# Residue edits at the interface between a helical minibinder and a biotin/lipoyl carrier protein

The binder described here covers a mostly greasy patch on a biotin/lipoyl-binding carrier protein from bacteria, a family that carries its cofactor on a lysine side chain. The patch is built from β-strands and the loops beside them, and charged residues are scattered around its edges. The target sequence, which may be one domain of a longer protein, and the 74-residue starting design were as follows.

Target: MPETISAEMSANIWKILVAPGDAVEEETPLIIMESMKMEIPVLADSSGVVVALRVAEGDMVNAGQPLIDINTD

Starting design: MSRRELRTLFYAALRKYLRERGISSRATARYFIQLAQDPGAFARFAEFFRRALGVDRSSDELYERFRAATVRDD

Computed backbone of the complex, before any changes:
């Protein structure tokens, strides 16, 4: 069942570390966000495969904004 | 261990620390930022970090490494 991982806070999307089709595991870093000069990783919640990216590097996002869809095992 | 790997390790450990305290993983980013600004709060988390990861470093040394891994150097 696909899961959507959303931003925990407002931030800039600094780096996207994965692409659709990539296999991931729990705690795999998917995205690095930047806020207040801090680099904040977005981690996978479980193992699965990346379905879609909903953001691009350089985007500003709000808390709760969908970032990435994972098809979880 | 690279800077990115260390940052991930701190973040993942914080998620576990908060989970054990009954705090949602959705709050992790806010706590992560708080820890960079509050050495006392970091010291409490560092006690957990040392045990969970088996590291033998002081809270002050861990705090220095945490900030180096998470705060951008302009």
């Amino acid at each position: 069942m696909p899961e959507t991982i959303s931003a925990e806070m407002s931030a800039n999307i600094w780096k996207i570390l994965v692409a659709p089709g990539d296999a991931v595991e729990e705690e795999t870093p998917l995205i690095i966000m930047e806020s207040m000069k801090m680099e904040i990783p977005v981690l996978a919640d479980s193992s699965g495969v990346v379905v879609a990216l909903r953001v691009a590097e350089g985007d500003m996002v709000n808390a709760g904004q969908p970032l990435i869809d994972i098809n979880t095992d | 261990m690279s800077r990115r790997e260390l940052r991930t390790l701190f973040y993942a450990a914080l998620r576990k620390y908060l989970r054990e305290r009954g705090i949602s993983s959705r709050a992790t980013a806010r706590y992560f930022i708080q820890l960079a600004q509050d050495p006392g709060a970091f010291a409490r988390f560092a006690e957990f970090f040392r045990r969970a990861l088996g590291v033998d470093r002081s809270s002050d040394e861990l705090y220095e490494r945490f900030r180096a891994a998470t705060v951008r150097d302009d």

At the centre of the covered surface lay target residues M38, E39, I40, P41 and L43. Around them sat M9, W14, L17, P29, I32 and M36, with the charged residues E8, E27, K37 and D45 among them. The binder met this surface with two helices and its C-terminal end. From helix 1, R3 and R7 formed salt bridges with target E39, Y11 covered I40, P41 and L43 while hydrogen-bonding to E8, and R15 paired with D45. From helix 2, F32 and I33 covered the methionine-rich strand, and the backbone of A29 hydrogen-bonded to E8. At the C-terminal end, T70 and R72 made backbone-to-backbone hydrogen bonds with E39 and K37.

All structures here are computer models, and the binding outcomes were likewise estimated from predicted interface scores; nothing has been measured. Each mutant was compared with the template, meaning the best design up to that point.

## Helix 1 beside E27 and the helix 2 start near E8

The first mutant carried T8→I, in helix 1. The edit was predicted to be strongly harmful, and the starting design remained the template. T8 had made only marginal contact with target E27, P29 and L43. The model gave no reliable placement for I8, so its contacts cannot be described; the bulkier, purely greasy side chain may have fitted poorly there.

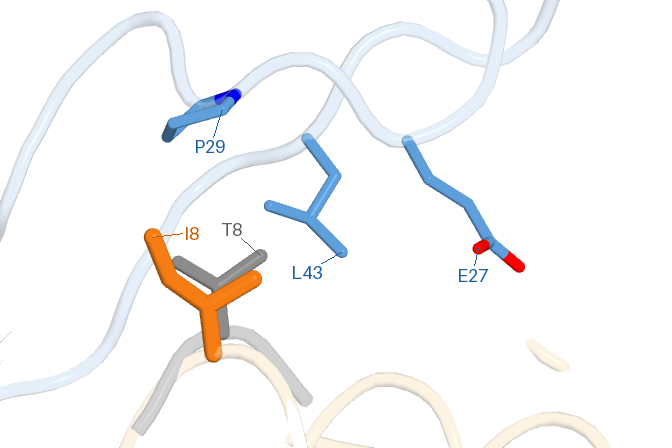
T8→I in helix 1 with target residues E27, P29 and L43; the old side chain is gray, the new one orange and the target's residues blue. Throughout, dashed lines are the polar contacts of just the one model drawn; the description keeps to bonds found in a majority of the models.

The next mutant combined S25→F, in helix 2, with A69→G, in helix 4. The modelled interface deteriorated severely, and the template was kept. Residue 25 stayed at the fringe of target E8 and residue 69 at the fringe of E39, while R4 of the binder lost its contact with target L17. These small changes do not account for so large a drop, and the two edits cannot be separated.

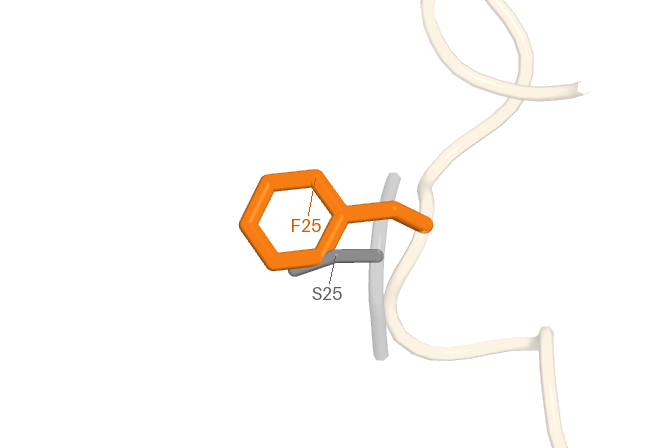
S25→F in helix 2, where no target residue is close enough to be drawn.

## The M38–P41 strand under helix 2

F32→R was made in the middle of helix 2. It was predicted to be highly deleterious, and the template did not change. F32 had rested on target M38 and P41, whereas R32 had no dependable modelled position. A likely reason is that a charged side chain is a poor substitute for an aromatic one against two greasy residues.

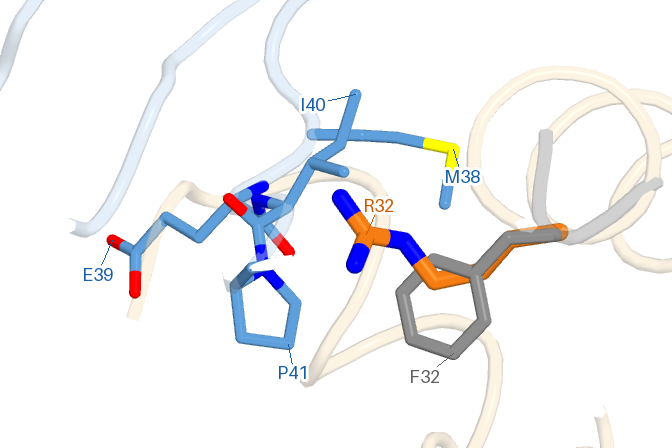
F32→R, with the variant laid onto the earlier design's pose, beside target residues M38, E39, I40 and P41.

## Helix 1 over L17, E39 and P41

The next mutant carried R4→L, near the start of helix 1. It was predicted to be neutral, so the template stood. R4 had lain against target L17; L4 kept that contact and added P29. Leucine suits these greasy neighbours, but here the extra contact brought no predicted gain.

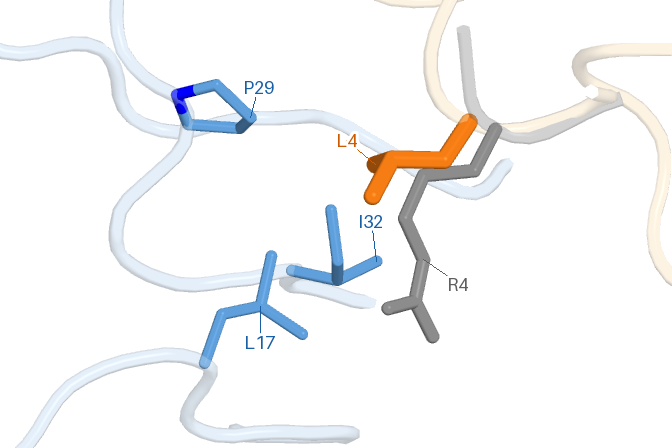
R4→L in helix 1 with target residues L17, P29 and I32.

R7→M followed, one helical turn further along. The modelled interaction became stronger, and this mutant became the new template. R7 had formed a salt bridge with target E39 while lying against E39 and P41. M7 gave up the salt bridge but kept both packing contacts. An uncharged, flexible side chain may simply suit P41 better, and in the starting design R3 also paired with E39.

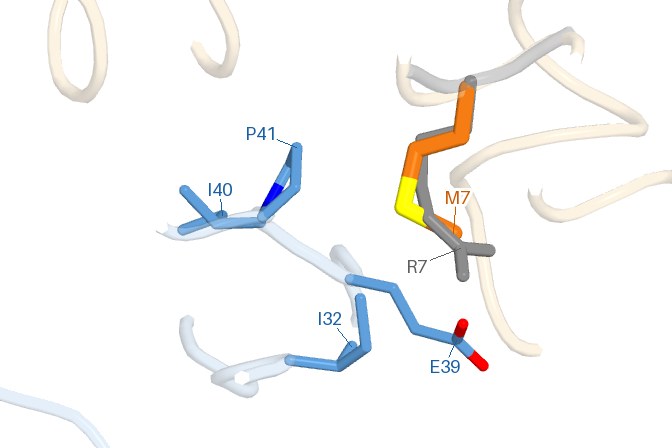
R7→M in helix 1 with target residues I32, E39, I40 and P41.

With M7 in the template, M7→I was tried at the same position. The modelled interface deteriorated, and M7 was retained. I7 still touched target E39 and P41, but F32, across on helix 2, lost its contact with P41. Isoleucine is shorter and more rigid than methionine, which may have disturbed the packing around P41.

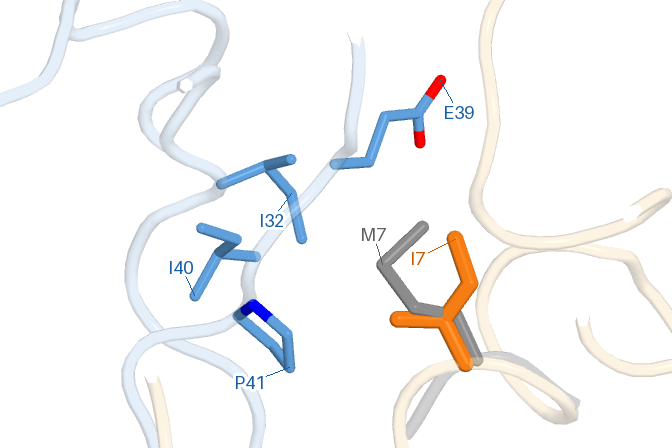
M7→I in helix 1 with target residues I32, E39, I40 and P41.

## The C-terminal loop and the far side of helix 1

V71→M changed a residue in the loop after helix 4. The edit was predicted to be harmless but no improvement, leaving the template as it was. V71 had only grazed target K37 and M38, while the longer M71 settled against M38. More greasy contact at this edge did not translate into a stronger predicted interaction.

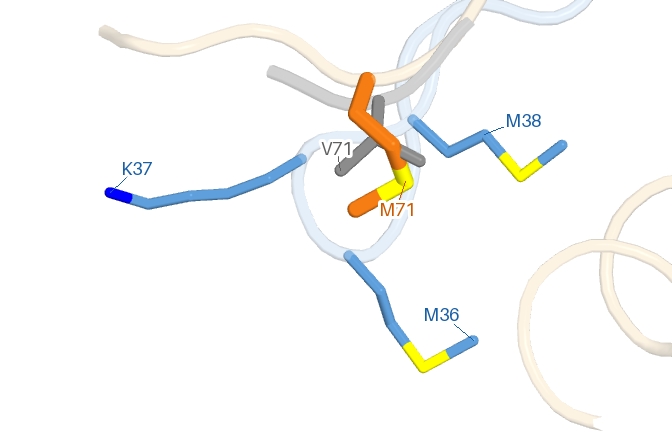
V71→M in the C-terminal loop with target residues M36, K37 and M38.

The next mutant joined R4→L with E64→R, in helix 4. The pair was predicted to be beneficial, and the template now carried L4, M7 and R64. L4 lay against target L17, P29 and I32, where R4 had reached only L17; T8 lost its contact with P29. Residue 64 had no steady target contact before or after. R4→L alone had been neutral, but that was before M7 was present, so the gain belongs to the pair in this template and cannot be assigned to either edit.

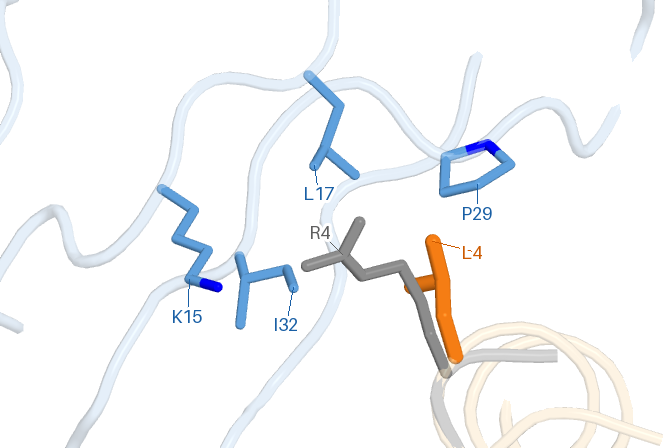
R4→L in helix 1 with target residues K15, L17, P29 and I32.

## Helix 2 across the methionine-rich strand

F32→W returned to the centre of helix 2. It was predicted to be neutral, and F32 stayed. W32 kept the contacts with target M38, I40 and P41, and its side chain gained a hydrogen bond to the backbone of E39. Meanwhile, R72 of the binder lost its packing against K37, which may have offset the gain. A second aromatic side chain was thus tolerated where arginine had not been.

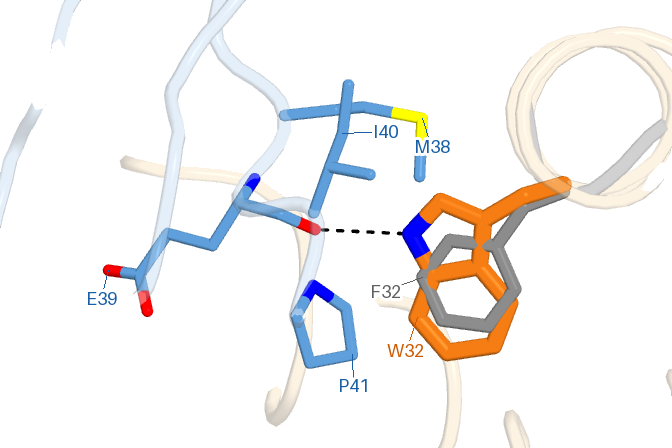
F32→W in helix 2 with target residues M38, E39, I40 and P41.

I33→V shortened the neighbouring side chain. The predicted effect was again neutral, with no change of template. I33 had covered target M9, M36, M38 and I40; the smaller V33 held on to M9 and I40 only. F66, in the binder, picked up a contact with M38, which may have made up for part of the loss.

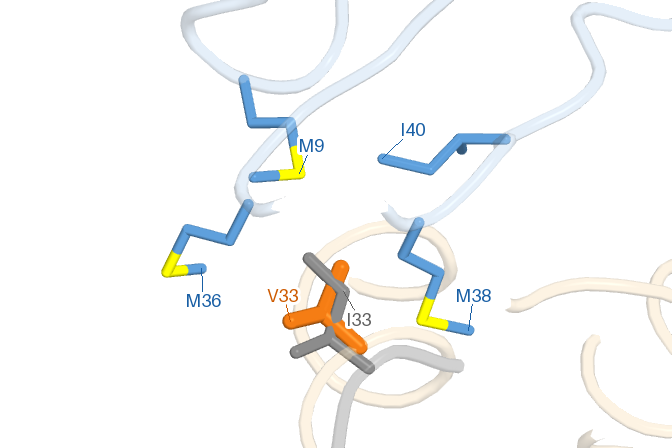
I33→V in helix 2 with target residues M9, M36, M38 and I40.

## Paired edits on helices 1 and 2

L4→I was combined with S25→T. Together they left the modelled interaction about as strong as before, and the template was unchanged. I4 still lay against target L17 and P29 but lost I32, which M7 then contacted. T25, like S25, stayed at the margin of E8. Swapping one greasy side chain for another of equal size plausibly changed little, though the pair was tested only as a unit.

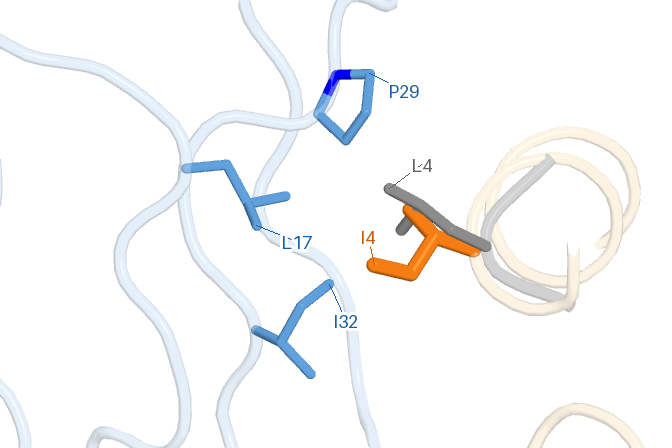
L4→I in helix 1 with target residues L17, P29 and I32.

R15→H, near the end of helix 1, was paired with I33→M. The mutant was predicted to be neither better nor worse, and the template stood. R15 had formed a salt bridge with target D45, whereas H15 made no steady contact. M33 kept all the contacts of I33 and added S35, while F66 gained M38. The lost charge pair may have been balanced by added greasy contact, but the separate effects are unknown.

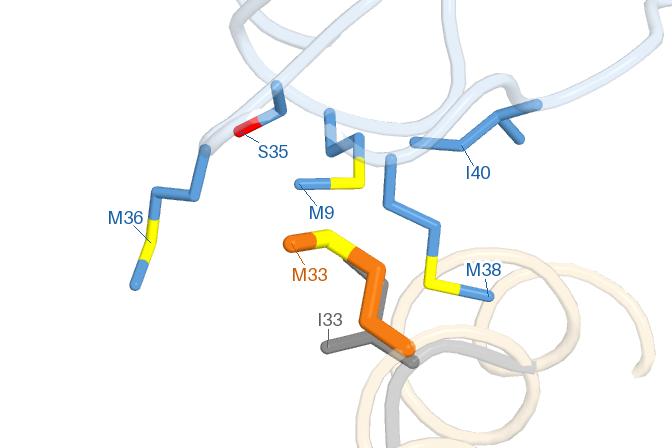
I33→M in helix 2 with target residues M9, S35, M36, M38 and I40.

## The C-terminal end beside K37 and E39

R72→Q exchanged a charged side chain for a neutral polar one. It was predicted to be harmless, without any gain, and R72 was kept. R72 had touched target W14, K37 and E39 and formed a salt bridge with E39. Q72 lost W14 and the salt bridge but hydrogen-bonded to E39, and the backbone pairing with K37 survived. That retained polar contact may explain the small effect.

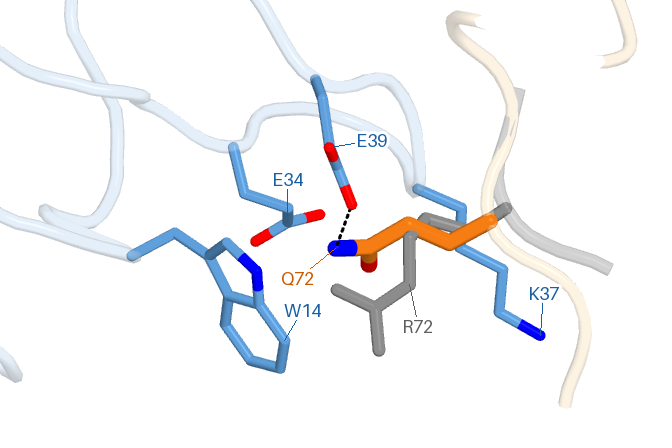
R72→Q in the C-terminal loop with target residues W14, E34, K37 and E39.

T70→V, at the end of helix 4, gave a similar result: predicted neutral, template unchanged. The backbone-to-backbone hydrogen bond with target E39 was present in both versions, and V70 added a contact with M38. Because the side chain takes no part in that hydrogen bond, the position could plausibly accept either residue.

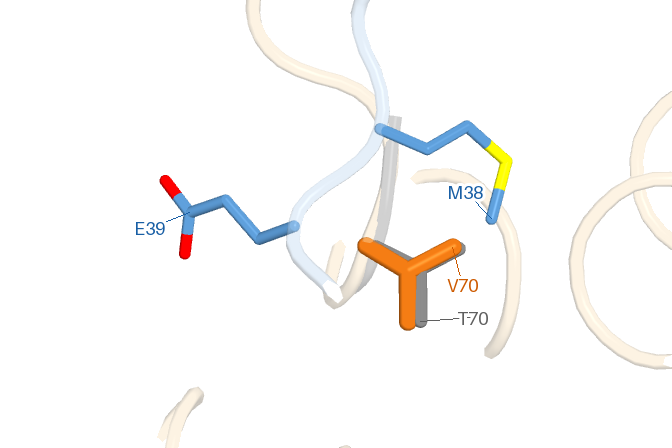
T70→V in helix 4 with target residues M38 and E39.

## Helix 1 from L17 to L43

L4→E was combined with A12→G. The modelled interaction became weaker, and neither edit was carried forward. E4 formed a salt bridge with target K15 and still touched I32, but it gave up L17 and P29. G12 only skimmed E27 and L43, where A12 had rested on E27. Lost greasy contact and the greater flexibility of glycine in a helix are both possible causes, and the pair does not tell them apart.

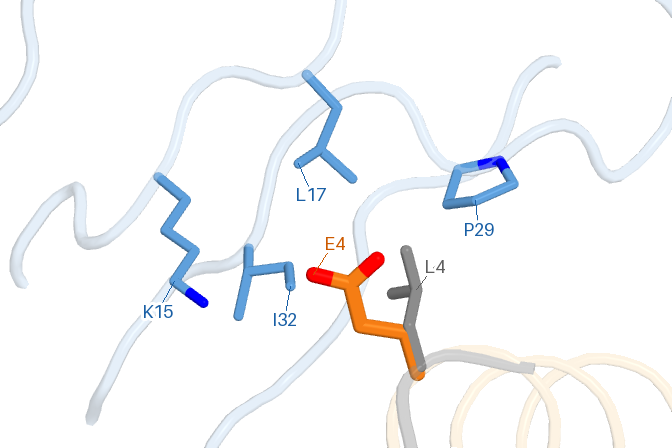
L4→E in helix 1 with target residues K15, L17, P29 and I32.

R26→Y was made near the start of helix 2. The edit was predicted to be neutral, and R26 remained. Both side chains stayed at the outer limit of contact with target E8, which fits the lack of any clear effect.

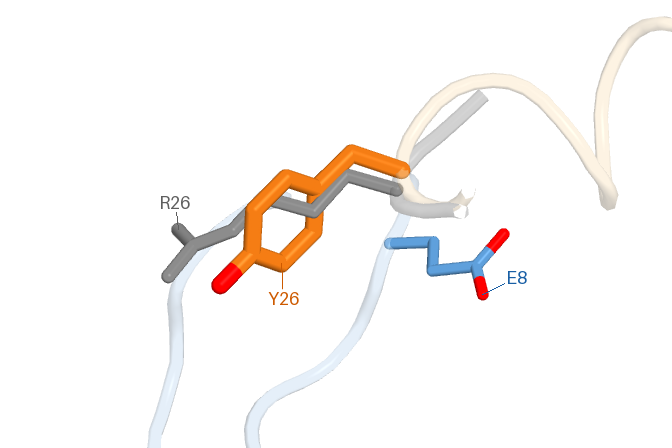
R26→Y in helix 2 with target residue E8.

A12→P then placed a proline within helix 1. The modelled interface deteriorated drastically, and A12 was retained. P12 actually touched more of the target than A12 had, reaching L43 as well as E27, though T8 lost its own contact with L43. Proline commonly disrupts helices, so damage to helix 1 is a more likely explanation than any missing contact.

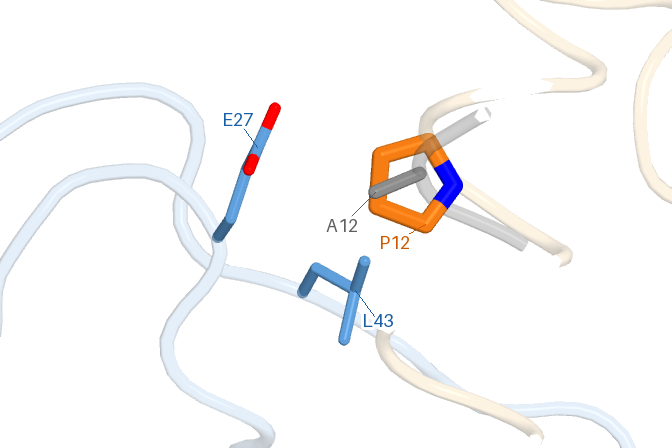
A12→P in helix 1 with target residues E27 and L43.

## The resulting complex

The best design overall was the template formed by R7→M followed by the pair R4→L and E64→R. Its modelled interaction was much stronger than that of the starting design, and its predicted interface was confident.

Best design: MSRLELMTLFYAALRKYLRERGISSRATARYFIQLAQDPGAFARFAEFFRRALGVDRSSDELYRRFRAATVRDD

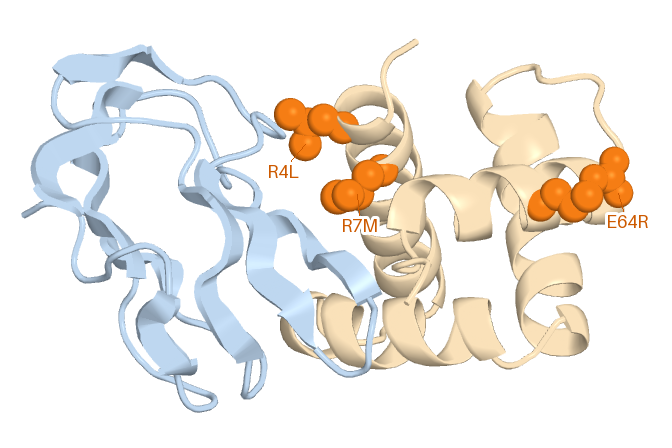
The whole complex, with the target in pale blue, the binder in pale orange and the side chains that differ from the starting design shown as orange spheres.

## What this target wants from a binder

The predictions favor a greasy core framed by a few polar contacts. Over target M38, I40 and P41, position 32 calls for an aromatic side chain: phenylalanine and tryptophan served equally well, while arginine was strongly disfavored. Position 33 is more forgiving, accepting isoleucine or valine, and methionine when paired with R15→H.

Position 7, against E39 and P41, favors methionine over both arginine and isoleucine. Near L17, P29 and I32, position 4 suits leucine, with isoleucine also accepted in a pair. Arginine there was equivalent in the starting design, and the later gain with leucine came together with E64→R. Glutamate did worse, but only alongside A12→G.

At the edges, polar and backbone contacts matter more than one exact side chain. Position 72 can meet E39 with arginine or glutamine, and position 70 can be threonine or valine, with the backbone hydrogen bonds to K37 and E39 kept throughout. The salt bridge from R15 to D45 may be dispensable, although its loss was tested only with I33→M.

The predictions advise against proline at position 12, where alanine is the safe choice, and against isoleucine at position 8. Phenylalanine at position 25 and glycine at position 69 are best avoided together, since their separate effects are unknown. Added contact alone is a poor guide: several edits gained it without any predicted benefit, and the proline gained it while the modelled interface collapsed.